Designing a nanobody against a SUMO-like protein

Our target was small ubiquitin-related modifier 2-like, a protein from the olive family, Oleaceae. The site was a largely acidic patch of loops and a short stretch of helix.

Here is the target sequence: MAVNSNGKRPLEMPIDHPKIKLCIKTQDGDEVYYRVRRDRKIHSLLMAYCKEKNFEYEVMRFVYDGRRLDVKKTPDEIGMEDEDSIDAFTHGSGGGYLTMTLG

And here is the starting nanobody: QVQLQESGGGLVQAGGSLRLSCAASERLDSFRGMGWFRQGPGKEREFAAAIRLSDGKTYYADSVKGRFTISRDNDKNTVYLQMNSLKPDDTAVYYCAAIDRDRDGRFRNAEGYDYWGQGTQVTVSS

The predicted pose of the binder on its target:
């Protein structure tokens, strides 16, 4: 990160980026991408997704890396990384995913 | 009790290569991830590389990206770190570490790792 002619030191250190890109995927192949703060509870992302898709939050299941998401945790607490995906299921479809990821 | 055993460390000239191995006493699918951390003289332990064992996604520190490659052999319960284009700054004790399957946390954060090896010395001479 170069300093421009204003003489300011680099604006960013190579430590952690405050936001990451996450993808939410449904079984039908629909994909939506969000840039989210790594220190904000994942619940807000899931609510935004449901609002965008006109889904009822209460009938949805969300799975990350074969595990059901704890919506009160942040991406950092869960261990999410940039470019990771969350699988979204509607009522009646979640059992197959859990079986596939436990193996 | 989970045990991790590193091997492959040693003395190498700058520009050279080494491959570290970490053999686990359990199947790799009992872990969420495995990784390598290193501690140079007078420095804090730092993240080098990790692999998520569910799908093989890899993570690297910027300082090693492009030069180091983490991989695994599930049949041997072993994770490898191929280190190419070694520099004197890569001199460190390299520790293998593993995260339980149910454990949350970032792969880059040492405090999230449940099991640790003894370490193997890598020395890169100029």

All the structures and binding outcomes here were computed, not measured. Residues are numbered sequentially along each chain, not by an antibody scheme. Each mutant was made from, and compared with, the best design so far, which I'll call the working design. Changes were always in the binder.

The first mutant carried Asp29 to Gln, Lys57 to Leu and Arg106 to Thr, and was predicted to bind far less readily. Asp29 had no lasting contact, but Lys57 in CDR2 had formed a salt bridge with target Asp84, and Arg106 in CDR3 with target Asp16 and Glu81. No reliable pose remained, plausibly because those positive charges were gone.

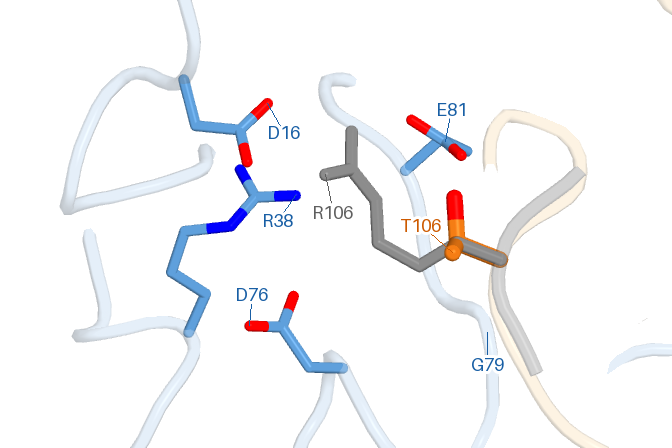
Arg106 to Thr is overlaid on the earlier pose, with the old side chain gray, the new one orange, and target residues including Asp16 and Glu81 blue. Here and below, any dashes link polar atoms that lie close in one sampled model; the discussion ignores those that don't recur across predictions.

In silico, the Ser54 to Tyr and Arg101 to Thr mutant's affinity declined steeply. Both old side chains had engaged target Asp65, serine by a hydrogen bond and arginine by a salt bridge. A bulky ring and a short neutral group may have suited that carboxylate poorly.

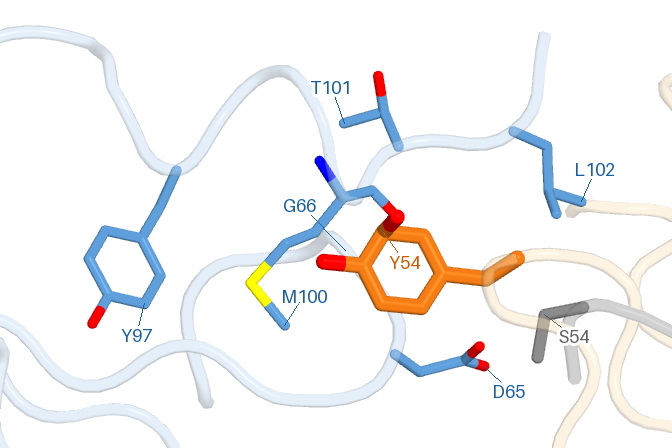
Ser54 to Tyr is shown with target Asp65 and Gly66.

As a result of Asp102 to Asn, Gly105 to Lys and Arg108 to Tyr, all in CDR3, predicted affinity was gained. Position 102 still only grazed target Arg67, and 105 gave up backbone hydrogen bonds to target Glu77 and Ile78. But Tyr108 lay against target Glu81 and made a backbone hydrogen bond to it, where arginine had hardly made contact. Elsewhere, binder Arg32 gained a salt bridge to target Asp65 and a hydrogen bond to the target's Gly79 backbone, while binder Lys57 traded its salt bridge for packing. The gains apparently outweighed the losses, and this became the working design.

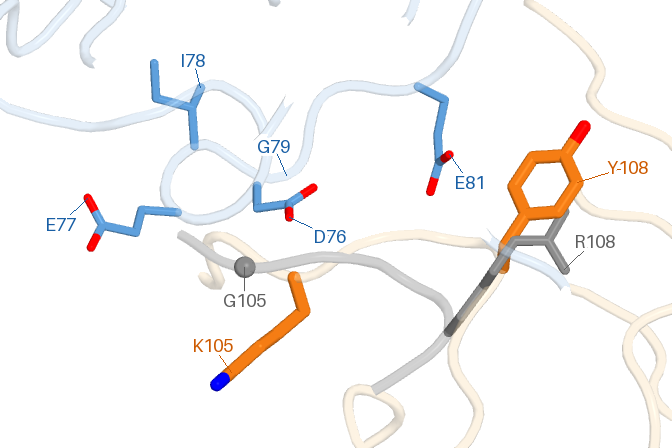
Gly105 to Lys and Arg108 to Tyr appear with target Glu77, Ile78, Gly79 and Glu81.

Given Lys57 to Arg, Asp104 to Arg and Lys105 to Gly, the binder was expected to bind much less readily. Asp104 had paired with target Arg67 and Lys73, a positive corner of this acidic site. Reversing its charge probably brought repulsion, though that change was not tested alone.

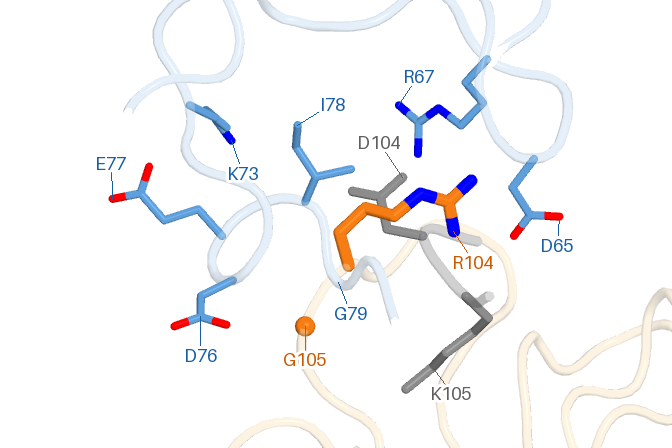
Asp104 to Arg and Lys105 to Gly are shown with target Arg67, Lys73 and Gly79.

The computed affinity of the Arg101 to Asn and Lys105 to Asn mutant fell far below the working design's. By now Arg101 only brushed target Arg67, and Lys105 target Gly79, so the contacts did not explain this. Losing positive charge near an acidic surface might have mattered.

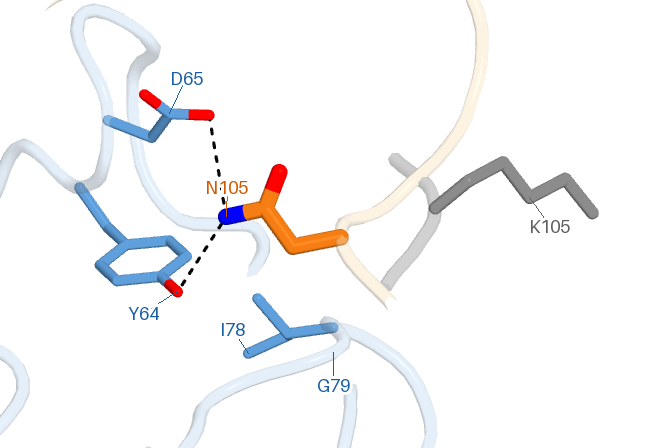
Lys105 to Asn appears with target Ile78 and Gly79.

With Arg103 to Tyr, Arg106 to Leu and Tyr108 to Lys, much predicted affinity was lost. Arg103 had been peripheral, but Arg106 had formed salt bridges with target Asp16, Asp76 and Glu81, which leucine cannot do. The ring that had rested on target Glu81 was gone too.

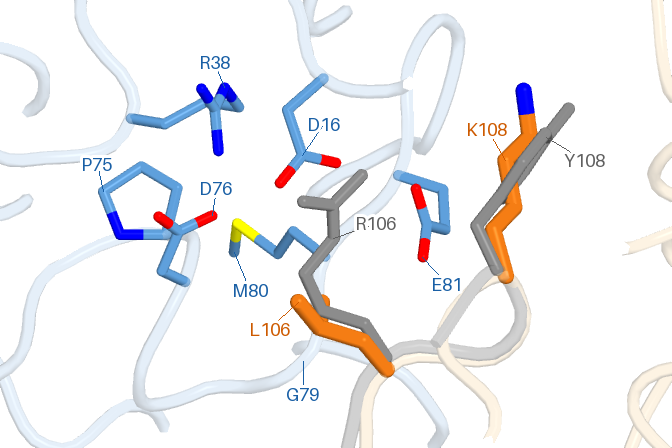
Arg106 to Leu and Tyr108 to Lys are overlaid on the earlier pose, with target Asp16, Asp76 and Glu81.

Next came Arg52 to His, Asn102 to Gln and Lys105 to Tyr; the modelled binder bound far less readily. Of these positions, only 52 had made a substantial contact, a salt bridge with target Asp65. Histidine, shorter and mostly uncharged, was probably a poor substitute.

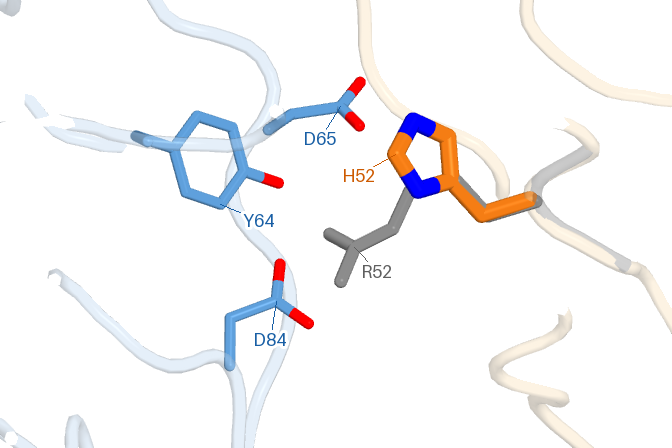
Arg52 to His is overlaid on the earlier pose, with target Tyr64, Asp65 and Asp84.

In silico, affinity dropped sharply for the Tyr59 to Asn, Arg106 to Lys and Asn109 to Met mutant. Tyr59 had lain across target Glu81 and Asp84, hydrogen bonding to the latter, while Asn109 had no regular partner. Lysine kept the charge at 106, so the loss may have reflected the missing ring, the missing guanidinium group with its broad hydrogen bonding, or both.

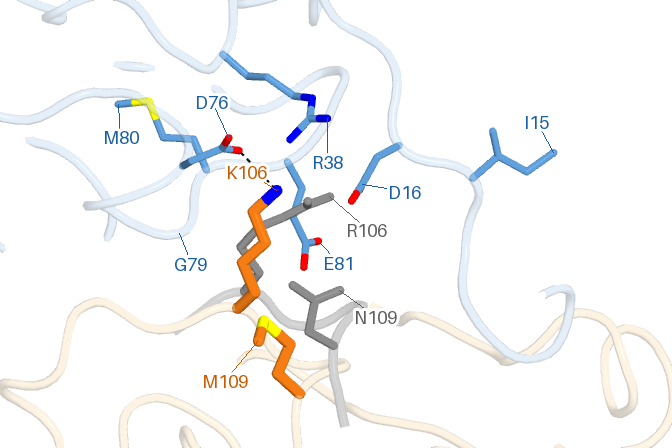
Arg106 to Lys and Asn109 to Met appear with target Asp16, Asp76 and Glu81.

As a result of Phe107 to Asn and Tyr108 to Phe, a great deal of computed affinity was lost. Both positions had made backbone hydrogen bonds to target Glu81. Such bonds need no particular side chain, so the contacts left the cause unclear; perhaps the original residues helped shape the loop.

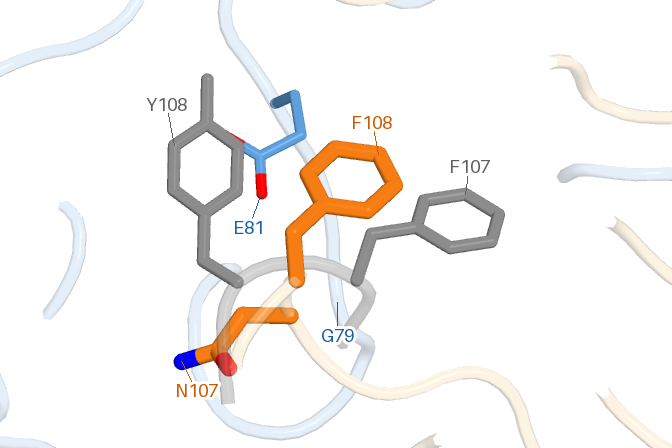
Phe107 to Asn and Tyr108 to Phe are shown with target Gly79 and Glu81.

Carrying Arg103 to Thr, Arg106 to Val and Phe107 to Leu, the binder was predicted to bind much less readily. No dependable pose emerged, but a short, nonpolar valine could not have kept arginine's salt bridges, and losing the neighbouring ring may have added to the cost.

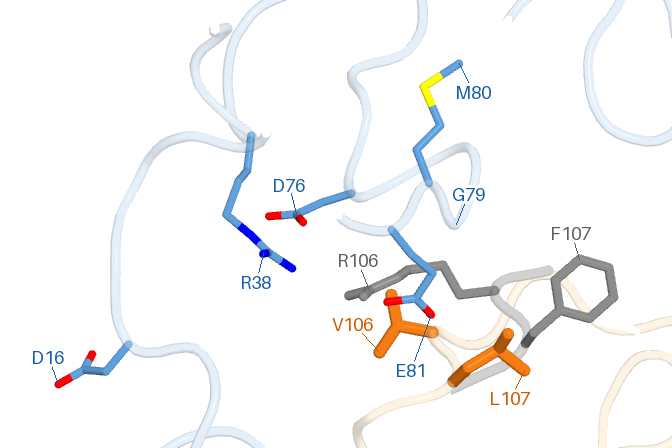
Arg106 to Val and Phe107 to Leu appear with target Asp16, Asp76 and Glu81.

The Tyr59 to Arg and Arg103 to Val mutant's modelled affinity declined severely. Arg103 had scarcely reached target Arg67, which pointed toward the loss of Tyr59. Even beside target Glu81 and Asp84, a positive charge seemed no replacement for a flat ring and its hydroxyl.

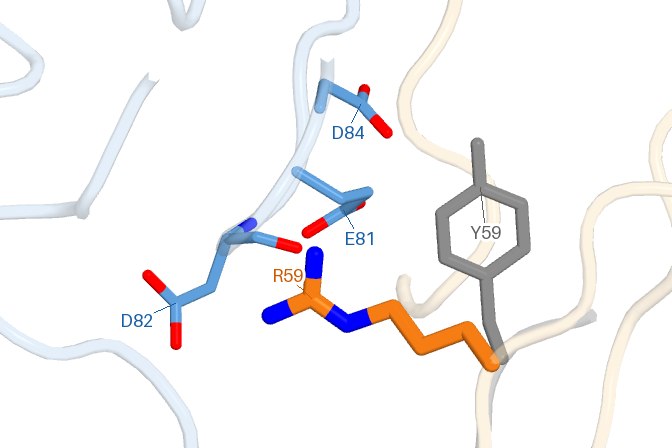
Tyr59 to Arg is overlaid on the earlier pose, with target Glu81, Asp82 and Asp84.

Through Ser54 to Asn, Asp100 to Ala and Arg103 to Ala, predicted affinity was gained. Asn54 kept serine's hydrogen bond to target Asp65, position 100 still had no steady partner, and 103 still just skimmed target Arg67. These contacts did not explain the gain, but they suggested that Arg103 had been dispensable. All three changes entered the working design.

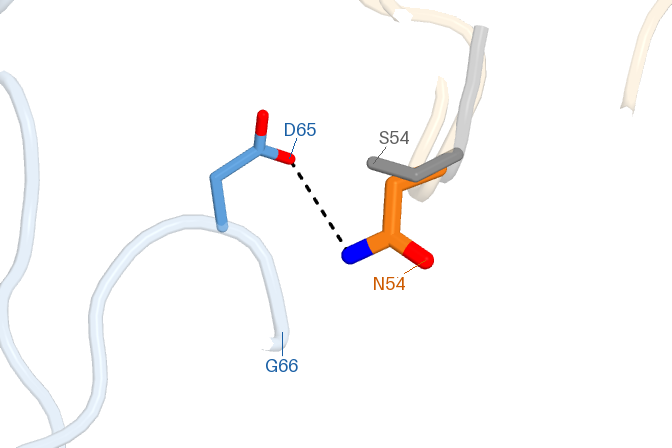
Ser54 to Asn is shown with target Asp65 and Gly66.

With Leu53 to Gly and Asp104 to Glu, the binder was expected to bind more readily. Position 53 made no stable contact either way. The longer Glu104 kept the salt bridge to target Lys73 and now rested against it as well as target Ile78, although the bridge to target Arg67 went, as did a hydrogen bond from binder Arg32 to target Tyr64. Extra reach or a more flexible CDR2 may have helped. Both changes were carried forward.

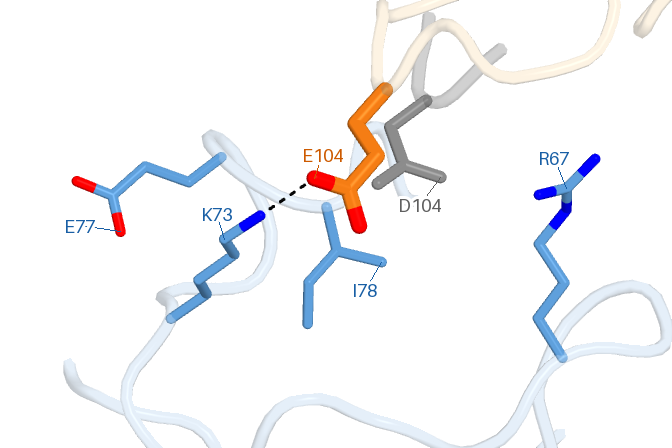
Asp104 to Glu appears with target Arg67, Lys73 and Ile78.

In silico, the Arg32 to Ile, Arg52 to Leu and Lys105 to Ser mutant's affinity fell far short of the working design's. Lys105 had touched the target only lightly, but both arginines had formed salt bridges with target Asp65. Hydrophobic replacements presumably left that carboxylate without a countercharge.

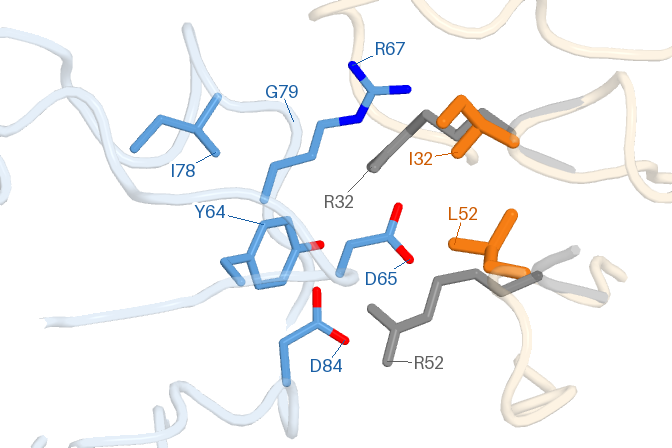
Arg32 to Ile and Arg52 to Leu are overlaid on the earlier pose, with target Tyr64, Asp65 and Gly79.

As a result of Lys57 to Arg, Tyr108 to Arg and Asn109 to Ser, predicted affinity was lost. Arg57 gained a salt bridge with target Asp84, and Arg108 with target Glu81, while position 109 stayed uninvolved. However, binder Phe107 no longer sat against target Glu81. Exposed salt bridges compete with water, and these may have been worth less than the aromatic packing.

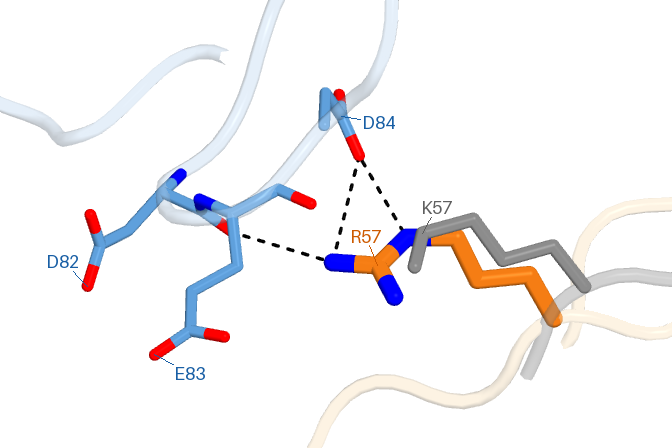
Lys57 to Arg is shown with target Asp82, Glu83 and Asp84.

Bearing Arg106 to Glu, Tyr108 to Lys and Glu111 to Ile, the binder was computed to bind far less readily. Glu111 had no consistent contact, but target Glu81 lost both its arginine partner and the tyrosine ring. An acid at 106 probably repelled it as well.

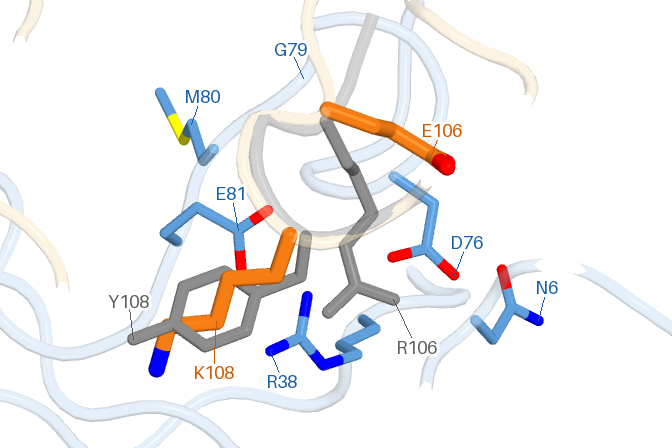
Arg106 to Glu and Tyr108 to Lys are overlaid on the earlier pose, with target Arg38, Gly79 and Glu81.

The best design overall combined Leu53 to Gly, Ser54 to Asn, Asp100 to Ala, Asp102 to Asn, Arg103 to Ala, Asp104 to Glu, Gly105 to Lys and Arg108 to Tyr. It was predicted to bind far better than the start, with moderate confidence in its modelled interface.

Here is its sequence: QVQLQESGGGLVQAGGSLRLSCAASERLDSFRGMGWFRQGPGKEREFAAAIRGNDGKTYYADSVKGRFTISRDNDKNTVYLQMNSLKPDDTAVYYCAAIARNAEKRFYNAEGYDYWGQGTQVTVSS

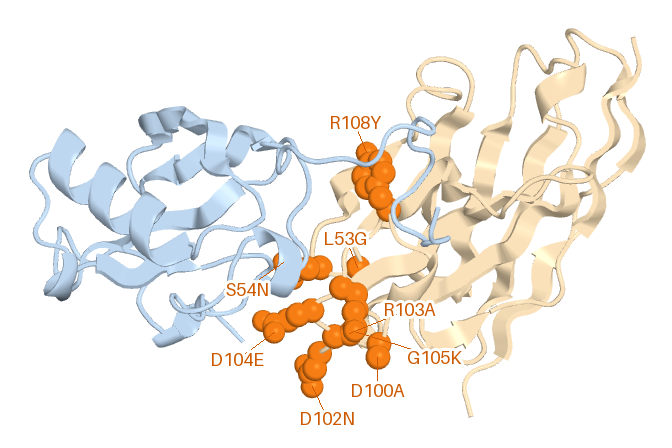
The final complex shows the target in pale blue and the binder in pale orange, with side chains that differ from the start as orange spheres.

So what did this target want? The predictions favored arginines at binder positions 32 and 52 facing target Asp65, and an acid at 104 facing target Lys73. Around target Glu81 they favored binder Arg106 and the aromatic Tyr59, Phe107 and Tyr108, with binder Lys57 against target Glu83 and Asp84. A small polar residue suited position 54, and every mutant that removed Lys105 fared poorly, despite its light contacts.

The predictions disfavored reversing the charge at 104 or 106, replacing the salt-bridging arginines, and trading the aromatic rings for extra positive charge. Because changes always came in groups, each of these preferences remained an inference.